# Editing a helical minibinder against an HxlR family regulator

The target is a transcriptional regulator of the HxlR family, or possibly one domain of it.

Target sequence: MARARAQDRNVCGVSAAIAVVEGKWKPTLLWLLESGPHRPAELRRKLPEISEKVLTQALREMEADGLVHREVYDVLPLKTVYSLTGIGRELSELLAPLSHWGHRRLDSLTAVPTAS

Starting minibinder, 71 residues: SEEEEELEKLFKEFKKKISEYSPEGGKKFDKFKKYLEKLAEEYEGEEREEKITNALIGFAFAVIPEKKANQ

The site is mostly helical. Target residues L91, L94, L95, P97, L98 and W101 form a hydrophobic strip, with acidic E90 at one end and V14, V20 and P27 adding nonpolar surface. The starting binder covers it mainly with helices 1 and 3. All structures and binding effects here are computed, and none has been checked by experiment.

## Variant 1: A55N, I57V, K68R

With A55N, I57V and K68R in helix 3, the design ranks higher than the start. K68 only grazed target I87, whereas arginine forms a salt bridge with target E90. The smaller V57 keeps target L95 and trades P27 and L98 for V21, while N55 brushes target R9. The new charge pair plausibly helps, but the pose shifts and no edit is isolated. All three carry forward.

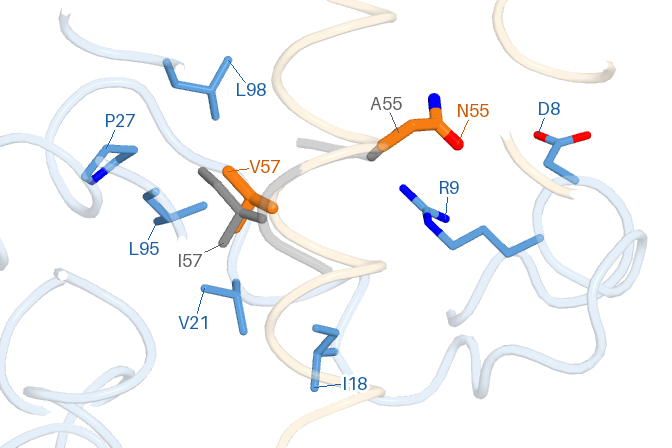
I57V and A55N, with old side chains gray, new ones orange and target residues, including R9, V21, P27 and L95, blue. Dashes in these pictures mark polar contacts in a single prediction; the text goes by what most predictions agree on, which may be fewer bonds.

## Variant 2: E6I, I18Q, Y35W, N55A

Computed binding goes down sharply with E6I, I18Q, Y35W and N55A, and no reliable pose emerges. Binder I18 had rested on target L94, and binder Y35 on target D8 and V11. Polar glutamine may suit that leucine poorly, though any of the four edits could contribute.

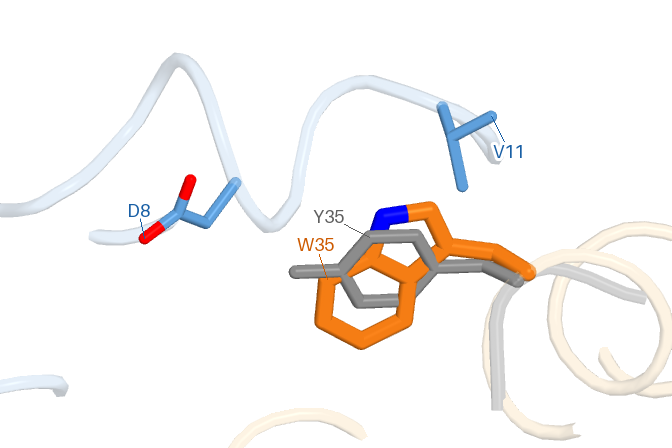
Y35W laid onto the earlier pose, beside target D8 and V11.

## Variant 3: L10K, Y21I, N54W, R68Y

The combination of L10K, Y21I, N54W and R68Y ranks far lower than the best design so far and cannot be placed with confidence. It puts a charge where binder L10 covered target P97, L98 and W101. It also removes both polar partners of target E90, the Y21 hydroxyl and the R68 charge.

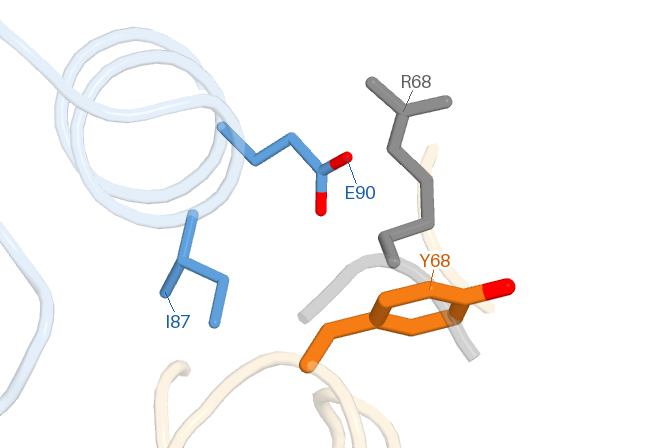
R68Y overlaid on the earlier pose, with target I87 and E90.

## Variant 4: E6A, F59M, A60G, A62P

The variant carrying E6A, F59M, A60G and A62P is expected to be a much weaker binder, and its pose is uncertain. Binder F59 and A62 had touched target V14, and binder A60 target L94. Glycine and proline both tend to destabilize helices, so helix 3 may no longer hold this surface together.

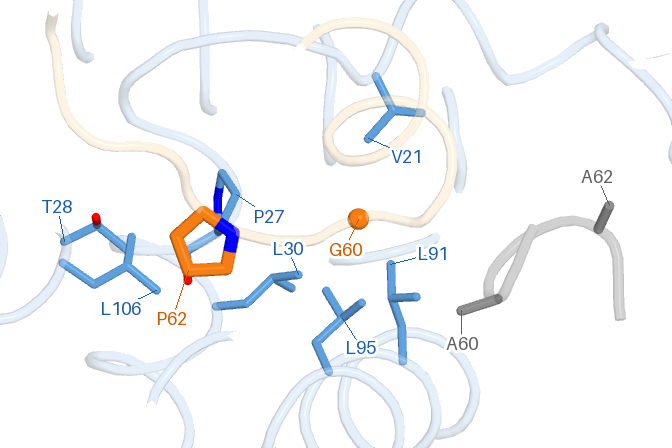
A62P and A60G laid onto the earlier pose, with target V21, P27, L91 and L95.

## Variant 5: L7N, Y35N, I64Y

Together, L7N, Y35N and I64Y rank lower. N7 still meets target W101, N35 hydrogen-bonds to the backbone of target C12, and Y64 adds target I87. However, the pose shifts, breaking binder Y21's hydrogen bond to target E90 and the packing of binder F59 and A60. The bulky tyrosine may gain its contact at its neighbors' expense.

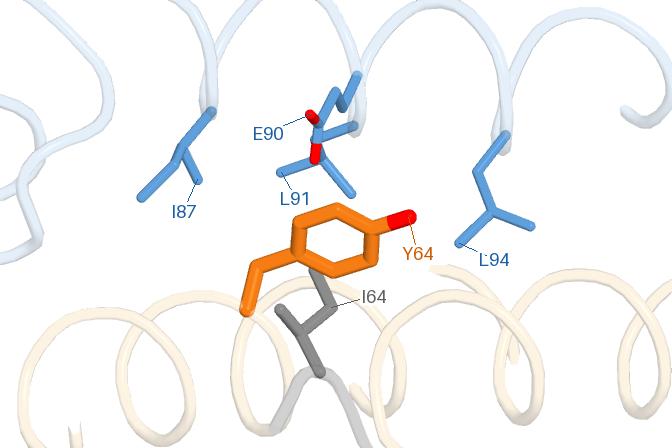
I64Y among target I87, E90, L91 and L94.

## Variant 6: L56G, F61I, A69I

L56G, F61I and A69I send computed binding far down. Glycine gives up most of the contact with target L98, and I61 keeps target L91 but exchanges V21, L67 and I87 for V20 in a shifted pose. Position 69 stays off the interface. Lost packing and a more flexible helix 3 are plausible causes.

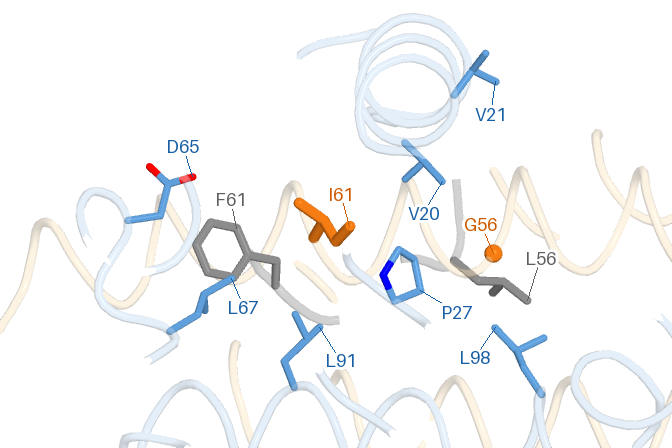
F61I and L56G with target V20, V21, L67, L91 and L98.

## Variant 7: Y35R, F61L, I64V, P65I

Computed binding goes up with Y35R, F61L, I64V and P65I. L61 settles against target A17, V20 and L91, and V64 against target I87 and E90. Binder T53 gains target P27, and binder V57 gains target L91, suggesting that smaller side chains let helix 3 seat better. R35 loses the tyrosine's contacts, and I65 makes no steady ones. All four edits are kept.

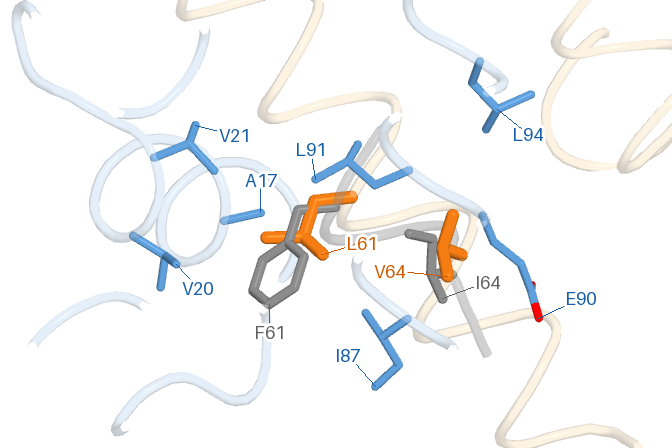
F61L and I64V with target A17, V20, I87, E90 and L91.

## Variant 8: E46Y

E46Y alone ranks lower than the best design so far, now variant 7. The helix 3 glutamate formed a salt bridge with target R104, while tyrosine lies against target R105 and S108. At this basic edge, a negative charge seems worth more than aromatic packing.

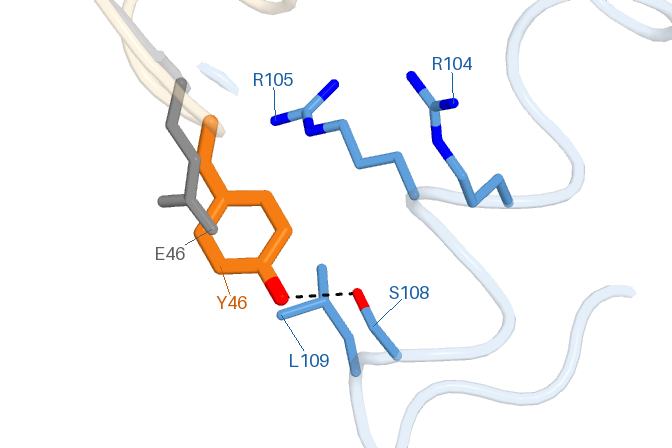
E46Y near target R104, R105 and S108.

## Variant 9: L7E, L10E, G58A

With L7E, L10E and G58A, a much weaker binder is expected. Both helix 1 leucines had covered target W101. In the shifted pose, the glutamates turn to target R105 and R104, and binder Y21 loses its packing. A salt bridge from E10 to target R104 and closer contact of A58 with target A17 and I18 apparently cannot replace the leucines' hydrophobic cover.

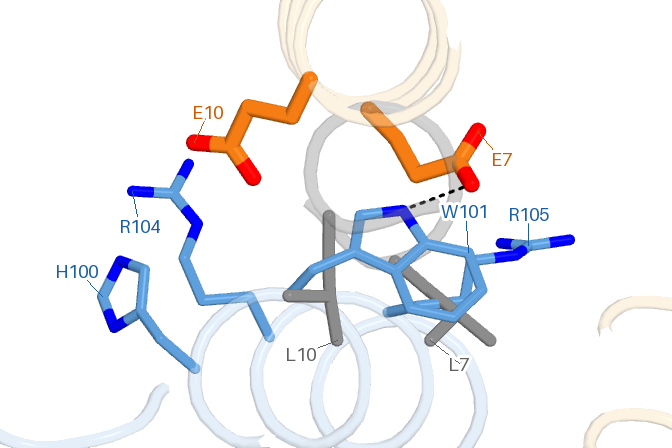
L10E and L7E near target W101, R104 and R105, with the old binder laid onto the new pose.

## Variant 10: E13L, V57I, V64R

E13L, V57I and V64R rank far lower, leaving no dependable pose. Binder E13 had touched target P97, and binder V64 target I87 and E90. Binder V57 sat among target V21, P27, L91 and L95, where isoleucine might now be crowded, although the starting design accommodates it. The cause remains open.

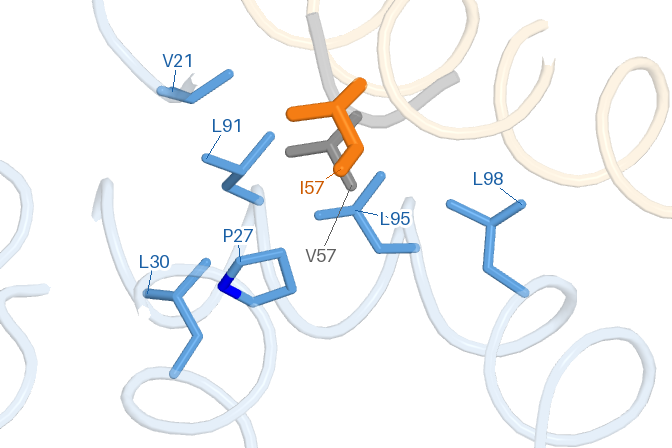
V57I with target V21, P27, L91 and L95.

## Variant 11: N55A, L61I, V64I

Computed binding goes down after N55A, L61I and V64I. A55 lets go of target I18, I61 swaps target A17 and V20 for V21, and I64 regains target L91 and L94. Binder I52, V57 and A62 each lose a contact. Isoleucine branches closer to the backbone than leucine and may fit position 61 less well.

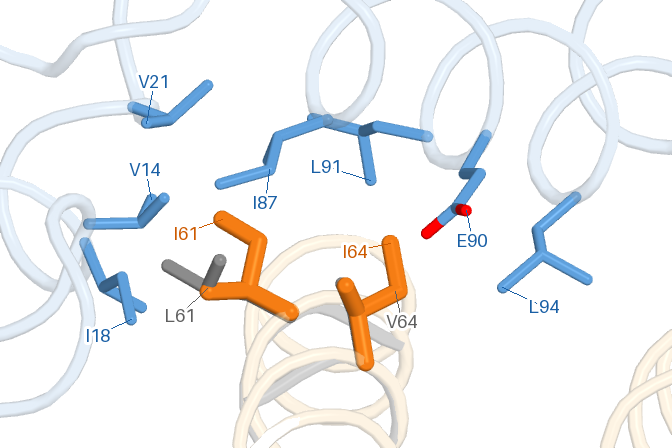
L61I and V64I near target V21, E90, L91 and L94, with the old binder laid onto the new pose.

## Variant 12: F14M, L56R, F59V, A62E

The design with F14M, L56R, F59V and A62E ranks far lower, and its placement is unresolved. Binder A62 had rested on target V14, while the other three made only glancing contacts. New charges facing target L98 and V14 are probably costly, and replacing two phenylalanines may disturb the binder's own core.

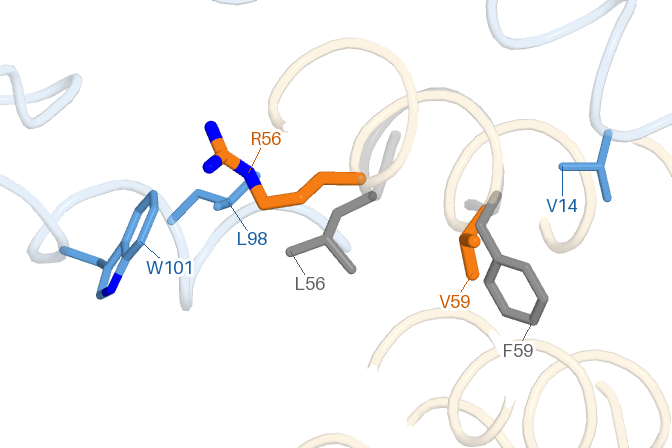
L56R and F59V overlaid on the earlier pose, with target V14, L98 and W101.

## Variant 13: V57T

V57T is expected to give a stronger binder and is carried forward. Threonine has nearly the shape of valine and touches the same target residues: V21, P27, L91 and L95. Nearby, binder E50 gains target K24, and binder N54 hydrogen-bonds to the backbone of target G23. The benefit may come from this subtle reseating, since the hydroxyl shows no hydrogen bond to the target.

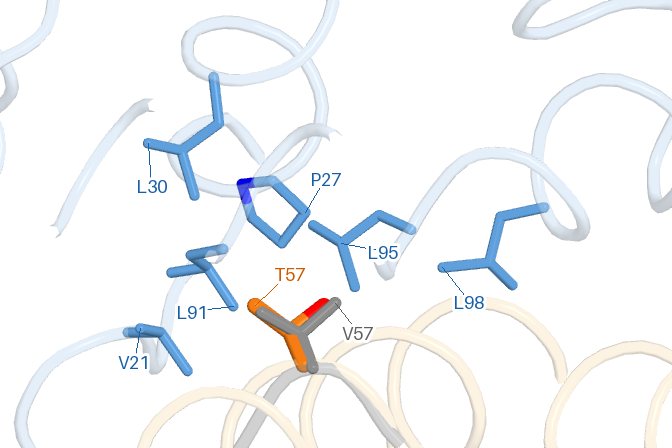
V57T among target V21, P27, L91 and L95.

## Variant 14: L10F, I52W, R68F

Against the new best design so far, L10F, I52W and R68F bring computed binding down steeply. F10 and W52 reach the same target residues as before, including W101, so their bulk adds no partners. F68 cannot form the salt bridge with target E90, and binder N54 loses its hydrogen bond. These polar losses may outweigh the packing gained elsewhere.

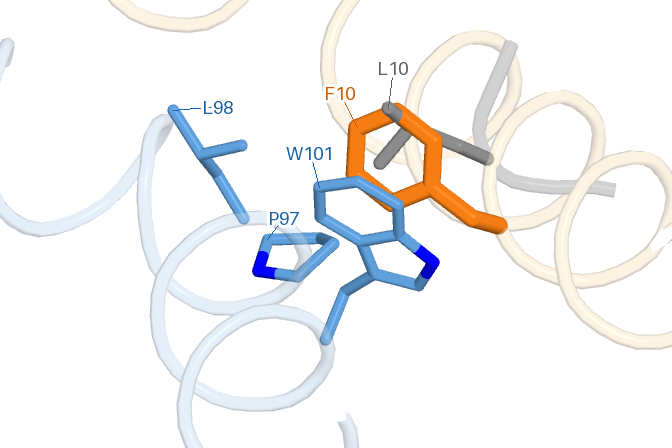
L10F against target P97, L98 and W101.

## Variant 15: E13V, K17Y, E50N, R68W

The set E13V, K17Y, E50N and R68W ranks lower. V13 keeps target P97, Y17 trades target L94 for A96, and N50 leaves target K24 to hydrogen-bond with R104. W68 offers target E90 a neutral hydrogen bond, perhaps only a partial substitute for the salt bridge. Binder N54 again loses its bond to target G23.

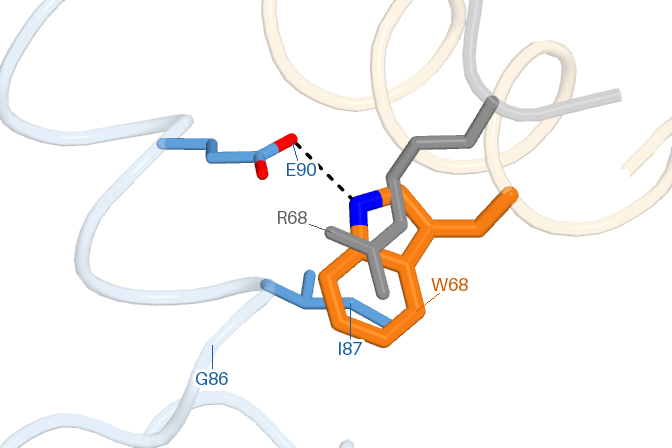
R68W beside target G86, I87 and E90.

## Variant 16: E6K, F14V, E46H

A far weaker binder is expected from E6K, F14V and E46H, with no trustworthy pose. All three positions only skimmed the target, so contacts explain little. Valine may underfill the binder's core, and losing two negative charges could reduce attraction to the target's arginines.

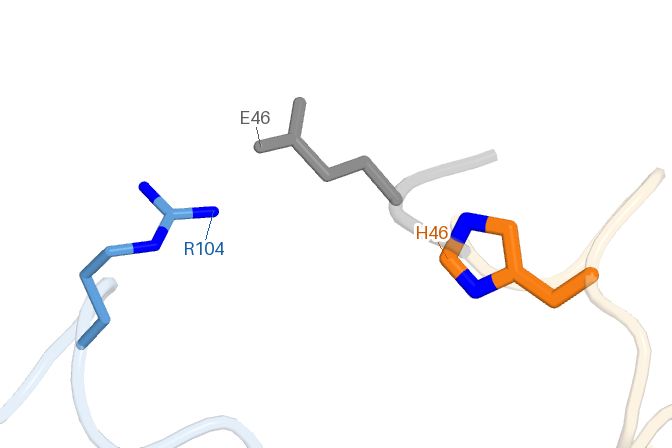
E46H laid onto the earlier pose, near target R104.

## Variant 17: R68K

R68K by itself ranks far lower. Lysine retains both the contact with target I87 and the salt bridge with target E90, so local contacts do not explain the drop. Farther along helix 3, binder E50, N54 and T57 lose target K24, G23 and P27, respectively. Arginine's longer reach and broad charged group may position the helix more favorably.

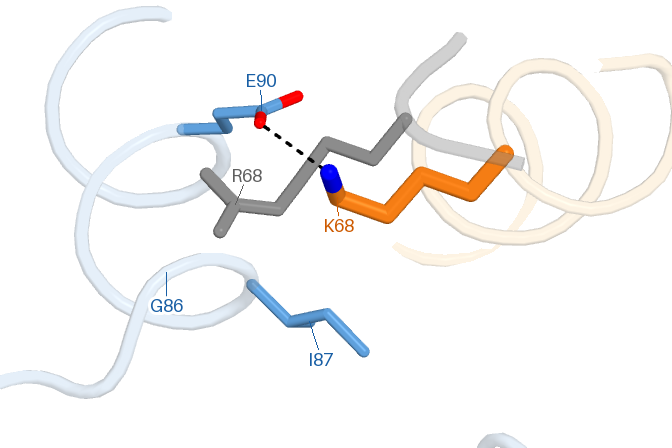
R68K beside target G86, I87 and E90.

## The final design

Variant 13 is the overall best. It carries Y35R, A55N, I57T, F61L, I64V, P65I and K68R, ranks far higher than the start, and has a confidently predicted interface.

Final sequence: SEEEEELEKLFKEFKKKISEYSPEGGKKFDKFKKRLEKLAEEYEGEEREEKITNNLTGFALAVVIEKRANQ

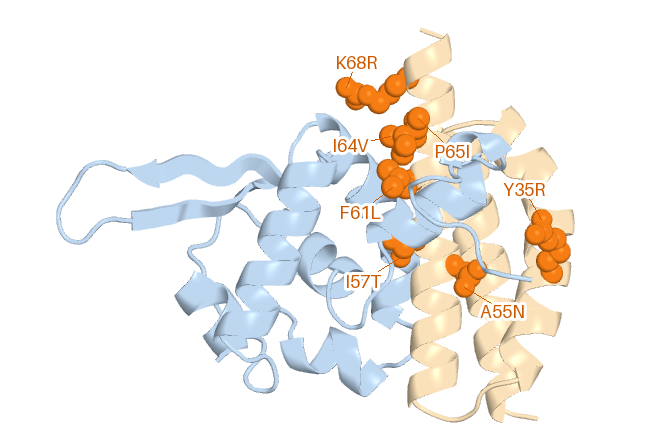
The final complex, with the target pale blue, the binder pale orange and side chains that differ from the start as orange spheres.

## What this target wants from a binder

The predictions favor hydrophobic cover of target L94, P97, L98 and W101, supplied by binder L7, L10, I18, I52 and A60. Along helix 3 they favor modest side chains: threonine at 57 and, on evidence from grouped edits only, leucine at 61 and valine at 64. Binder F32, F59 and A62 give target V14 nonpolar partners.

At the edges, the favored design meets target E90 with binder R68 and Y21, and the backbone of target G23 with binder N54. Single edits support arginine over lysine at 68, threonine over valine at 57, and glutamate over tyrosine at 46.

The predictions disfavor combinations that put charges at binder positions 7, 10, 56 or 62, glycine or proline into the contact face of helix 3, or aromatics at 64 or 68, as well as those that replace binder F14. A new local contact is best judged by what the rest of the interface gives up for it.